Reshaping a minibinder against a DUF2384 domain-containing protein

The target, a DUF2384 domain-containing protein or one domain of it: MKPDLANQTSEDRRLVTDVVYQASRALGLTNQELADVLGLSRRSVERMKGGRFQLDPAKKEWELALYIIRLFRSLDAICAGDEEVVRQWMRNPNDDLADAPKARIRSIEGLISTLQYVDSSRAVA

The starting 65-residue minibinder: MLEELRREAREAEDSEGLLRVARKVAEETGLISPEYLREQERRIEDRPEDIKIIYLLRLLDRYVR

The site is mostly helical. The binder's fourth helix lies on a hydrophobic patch of target L15, V19, L66 and I69, while binder arginines meet the acidic target residues E11, D12 and D18. The end of the binder's first helix sits by target R73, D76, A77, A80, G81 and R122.

All structures and outcomes are computed rather than measured, each effect coming from a comparison of predicted interfaces. Every candidate mutates the working design, the best binder so far, and only improvements are carried forward. Residues belong to the binder unless marked as the target's.

Does E11Q+R58F bring stronger binding than the starting design? No, predicted binding weakens. In the fourth helix, F58 touches target L15 and V19 but gives up arginine's salt bridge to target D18. In the first, Q11 hydrogen-bonds to the backbone of target A77 in place of the bond to target R122. Either change could be responsible.

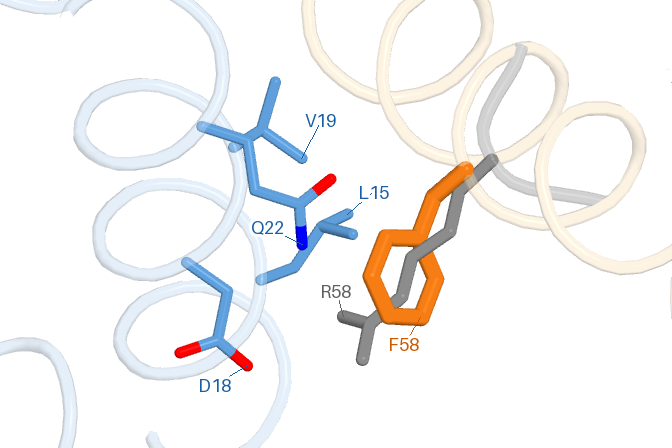
R58F beside target L15, D18, V19 and Q22, with the old side chain gray, the new one orange and target residues blue. Only one of the repeated predictions is pictured each time, with dashes for its possible hydrogen bonds; some don't hold up in repeat predictions, and the text doesn't count them.

What is the verdict on P48S? Beneficial, in the prediction, so it joins the working design. Neither residue at this loop position holds a target contact, but neighboring R47 now rests against target D12. Removing the rigid proline may let the loop settle better.

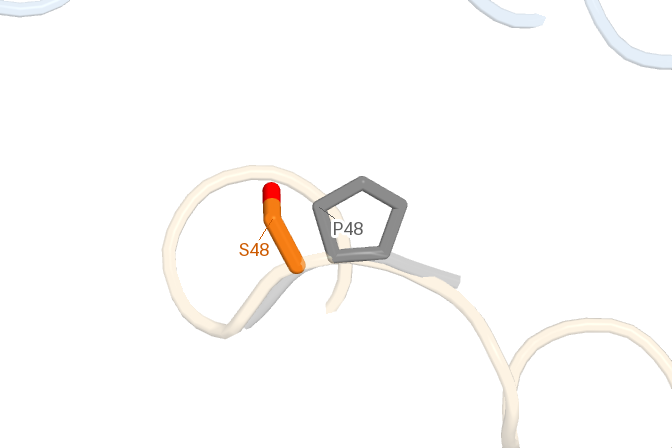
P48S, with no target residue near enough to draw.

Is modelled binding worse or better with R10F+E13M+I54L? Worse. F10 adds target A77 to its contacts and M13 settles against target R122 and A123, but L54 loses target V19. The salt bridges from R47 to target E11 and R58 to target D18 also vanish, perhaps outweighing the new packing.

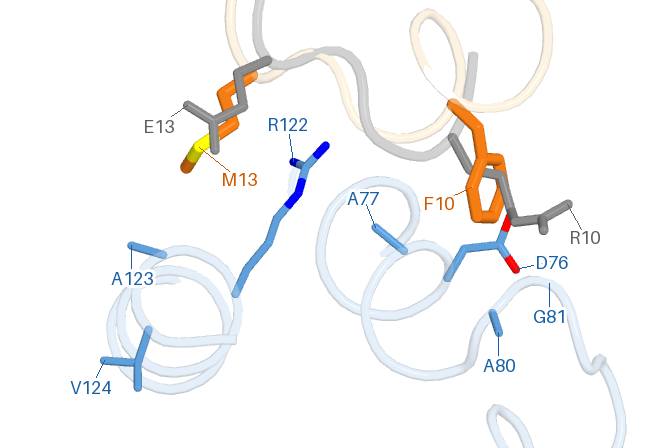
R10F and E13M with target D76, A77, A80, G81 and R122 to V124.

Would L18S+R47Y+I53E bind more weakly than the working design, or more strongly? Far more weakly, the prediction suggests, and the binder cannot be placed reliably. Tyrosine cannot keep R47's salt bridges to target E11 and D12, and two hydrophobic residues near target R73 turn polar, but the cause remains uncertain.

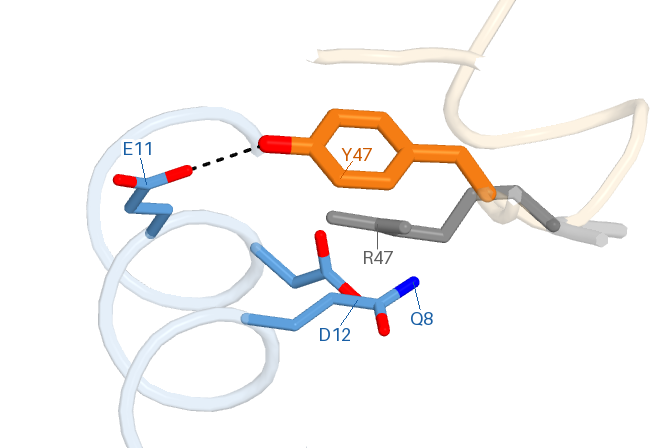
R47Y with target Q8, E11 and D12.

Can R10N+D46Q+I54K out-bind the working design? No, it is predicted to fall far short, with no dependable binding position. Before mutation, R10 lies against target D76, A80 and G81, D46 grazes target Q8, and I54 nestles among target L15, V19 and I69. A charged lysine in that hydrophobic patch is a plausible culprit.

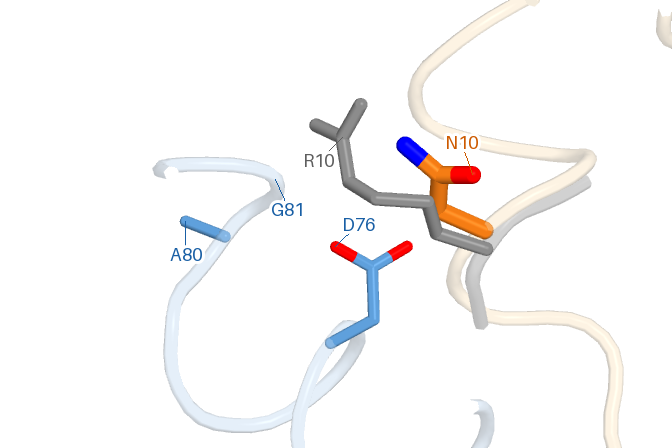
R10N laid onto the working design's pose, with target D76, A80 and G81.

Is binding preserved, improved or reduced after A9L+L57M? Improved, as modelled, and both mutations are kept. Position 9, in the first helix, retains its backbone hydrogen bond to target R73, and position 57, in the fourth, still leans on that arginine. These unchanged contacts do not explain the gain.

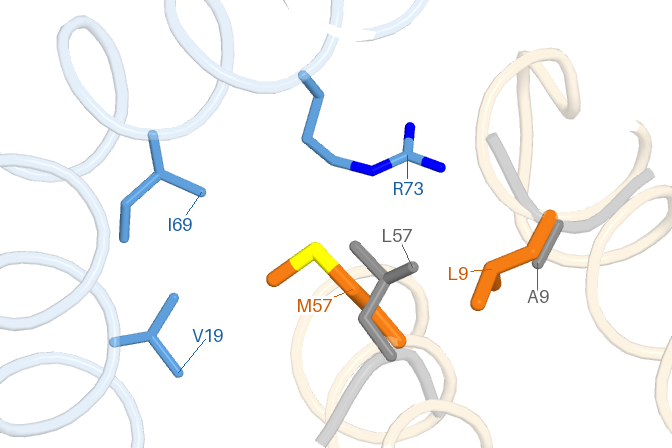
A9L and L57M with target V19, I69 and R73.

Does R43N+D50M+R58M strengthen binding? No, predicted binding weakens greatly. The three positions lose their salt bridges to target E11, R70 and D18, respectively. M50 gains target I69 and M58 gains target V19, but this hydrophobic contact apparently cannot compensate.

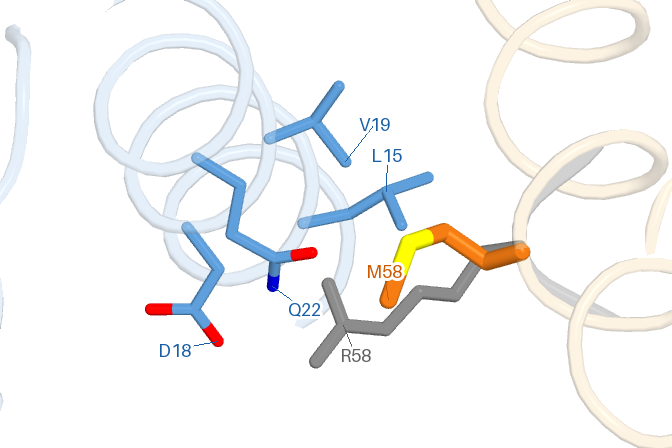
R58M with target L15, D18, V19 and Q22.

And the verdict on E11A+R47E+R65Q? Detrimental, as computed. A11 keeps the backbone bond to target R122, and position 65 has no lasting contact either way. Suspicion falls on E47, which hydrogen-bonds to target Q8 but replaces two salt bridges with a negative charge beside target D12.

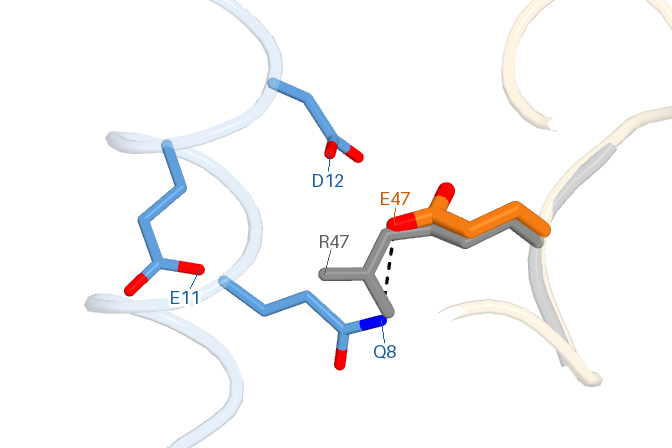
R47E with target Q8, E11 and D12.

Is predicted binding worse or better with L9A+E13R+R47K? Neither; it is about unchanged, and the working design stays. K47 keeps the salt bridge to target D12 but not to target E11. A9 loses the backbone bond to target R73, while R13 gains a hydrogen bond to the backbone of target R122. Gains and losses may cancel.

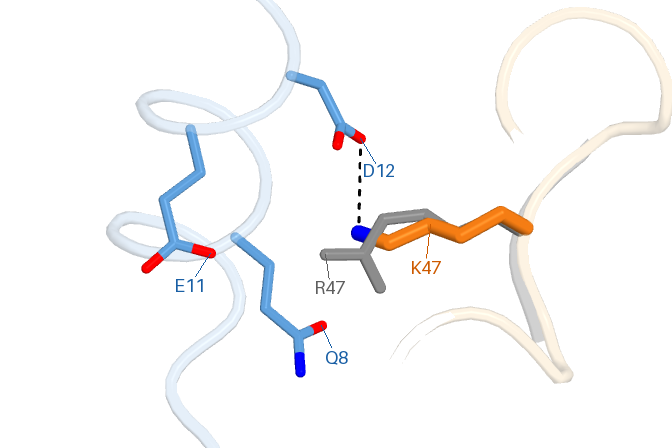
R47K with target Q8, E11 and D12.

Would R47N+I54V+Y55I be a weaker binder or a stronger one? Much weaker, by prediction. V54 and I55 still cover the hydrophobic patch, with V54 adding target V16, but N47 forms neither of arginine's salt bridges. That seems the likelier cause, though E11 and D50 also lose their bonds to target R122 and R70.

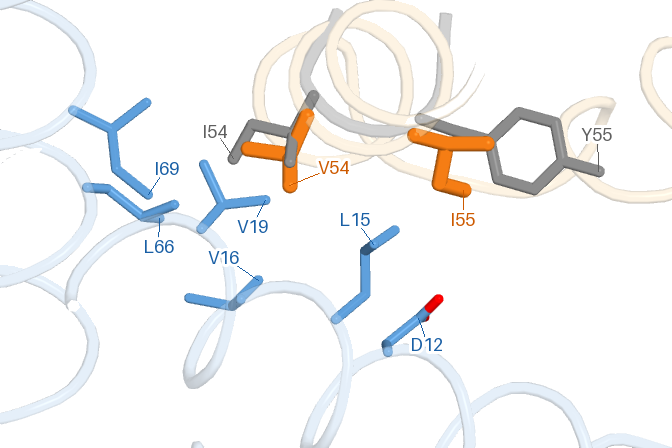
I54V and Y55I with target D12, L15, V16, V19, L66 and I69.

Can R47L out-bind the working design? No, it falls short in the model. Leucine only brushes target Q8 and D12, both salt bridges disappear, and I51 slips off target D12. This lone mutation shows the value of R47, probably because a long, positive side chain suits the acidic pair.

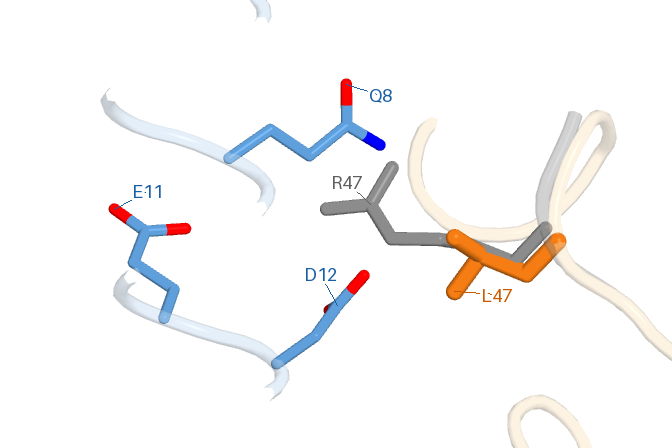
R47L with target Q8, E11 and D12.

Does R47Y+Y55E preserve, improve or reduce binding? It sharply reduces predicted binding. Y47 keeps only target Q8, and R43 loses its salt bridge to target E11. E55 still touches target L15 but brings a negative charge near target D12, likely adding repulsion to lost attraction.

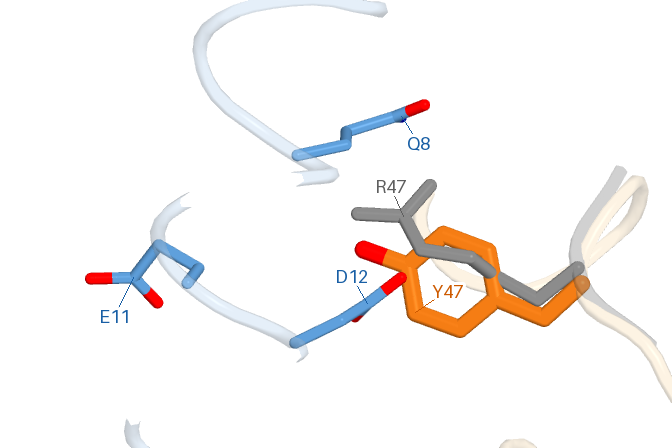
R47Y beside target Q8, E11 and D12.

Does A12G+E13R+I51Q lead to stronger binding? No, computed binding is far weaker. G12 keeps the backbone bond to target R73 and R13 engages target R122, but Q51 only skims target D12, where isoleucine sits snugly. Since E13R also appears in a tie, lost packing at 51 or a floppier glycine loop seems more likely to blame.

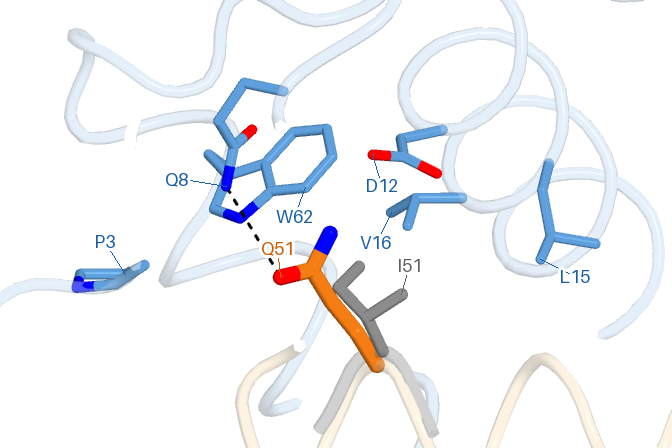
I51Q with target P3, Q8, D12, L15, V16 and W62.

What is the verdict on E13R+D50E+M57A? It is predicted to be beneficial, and all three enter the working design. Where E13 hardly reaches target R122, R13 lies along it and hydrogen-bonds to its backbone, despite their like charges. E50 gives up target L66 and the salt bridge to target R70, and A57 scarcely meets target R73. R13 is the visible gain, but no candidate tests it alone.

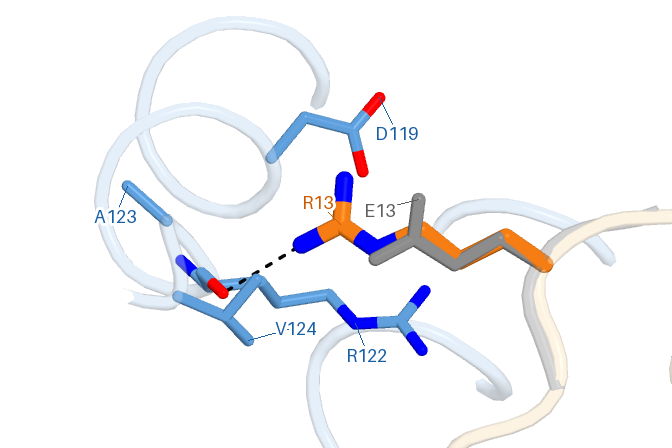
E13R with target D119, R122, A123 and V124.

Is binding worse or better with L9A+I54V+L59F? Neither, as modelled, so these are left behind. A9 keeps the backbone bond to target R73, which needs no large side chain. V54 meets target L15, V19 and I69 as isoleucine does, and position 59 stays out of the interface.

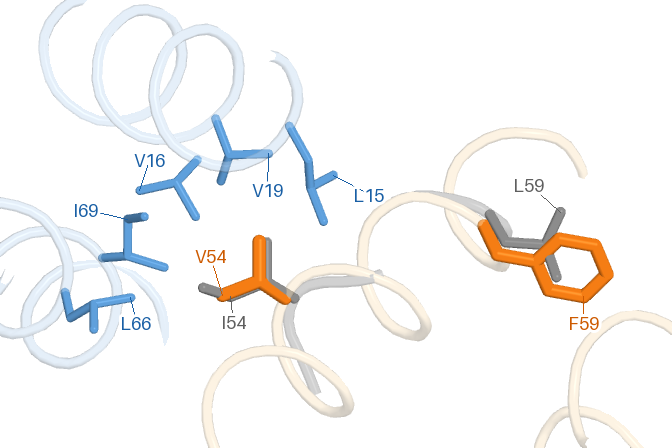
I54V and L59F with target L15, V16, V19, L66 and I69.

Would I54V alone bind more weakly or more strongly? Probably neither; the predictions are roughly equal, and I54 stays. Valine, smaller but similarly branched, reaches the same three hydrophobic target residues, which appears to be enough.

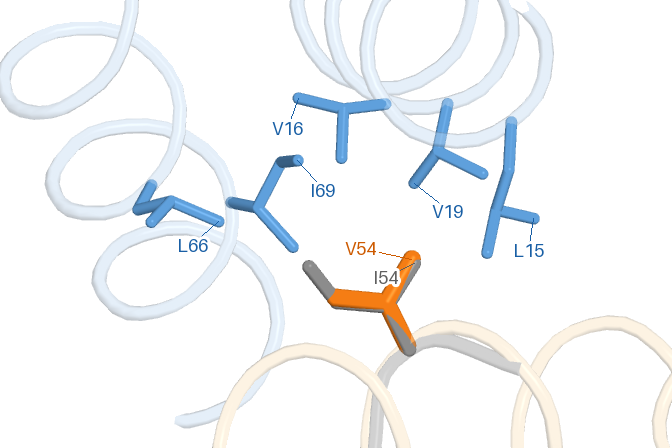
I54V with target L15, V16, V19, L66 and I69.

Can I51L+L59F out-bind the working design? No, the prediction is a tie. Leucine takes over isoleucine's place against target D12, and F59 finds no stable partner. R47 loses its salt bridge to target E11 at little apparent cost, while keeping the one to target D12.

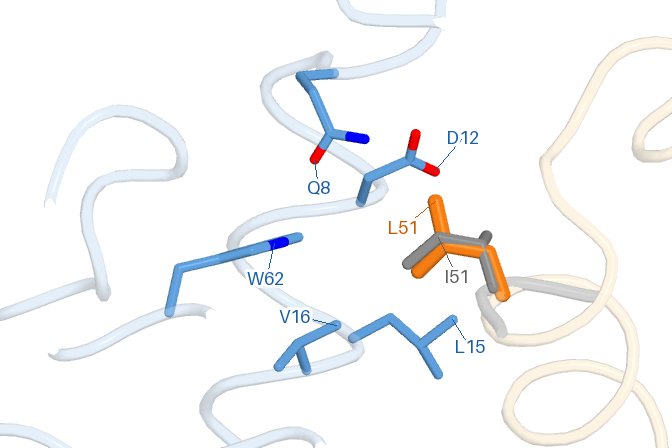
I51L with target Q8, D12, L15, V16 and W62.

The best design overall is A9L+E13R+P48S+D50E+L57A relative to the start. It is predicted to bind far better, with a confidently modelled interface.

Its sequence: MLEELRRELREARDSEGLLRVARKVAEETGLISPEYLREQERRIEDRSEEIKIIYLARLLDRYVR

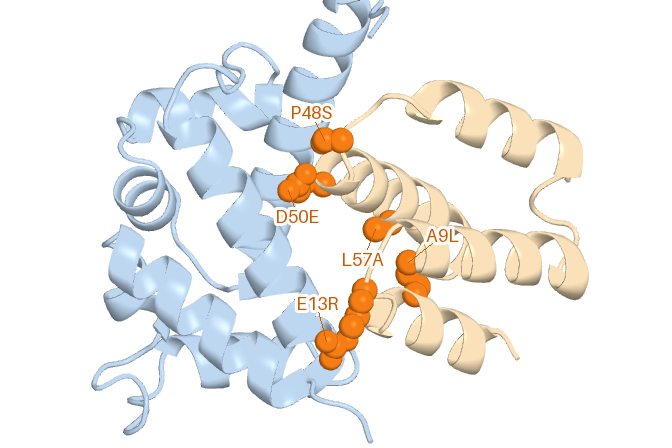
The final complex, target pale blue and binder pale orange, with side chains that differ from the start as orange spheres.

What does this target want from a binder? The predictions favor positive side chains facing its acidic residues: R47 at target E11 and D12, R43 at target E11, and R58 at target D18. Only R47 is tested alone, and lysine there is tolerated in one combination. They also favor hydrophobic packing from the fourth helix, with isoleucine or valine at 54 against target L15, V19 and I69, and isoleucine or leucine at 51. The best design keeps Y55 on target L15 and I53 on target R73.

Elsewhere, the favored arrangement has backbone bonds from positions 9, 11 and 12 to target R73 and R122, R10 across target D76, A77, A80 and G81, and R13 along target R122. Serine is preferred to proline at 48. The predictions argue against negative charge near target D12, lysine in the hydrophobic patch, and trading the arginines' salt bridges for hydrophobic contact.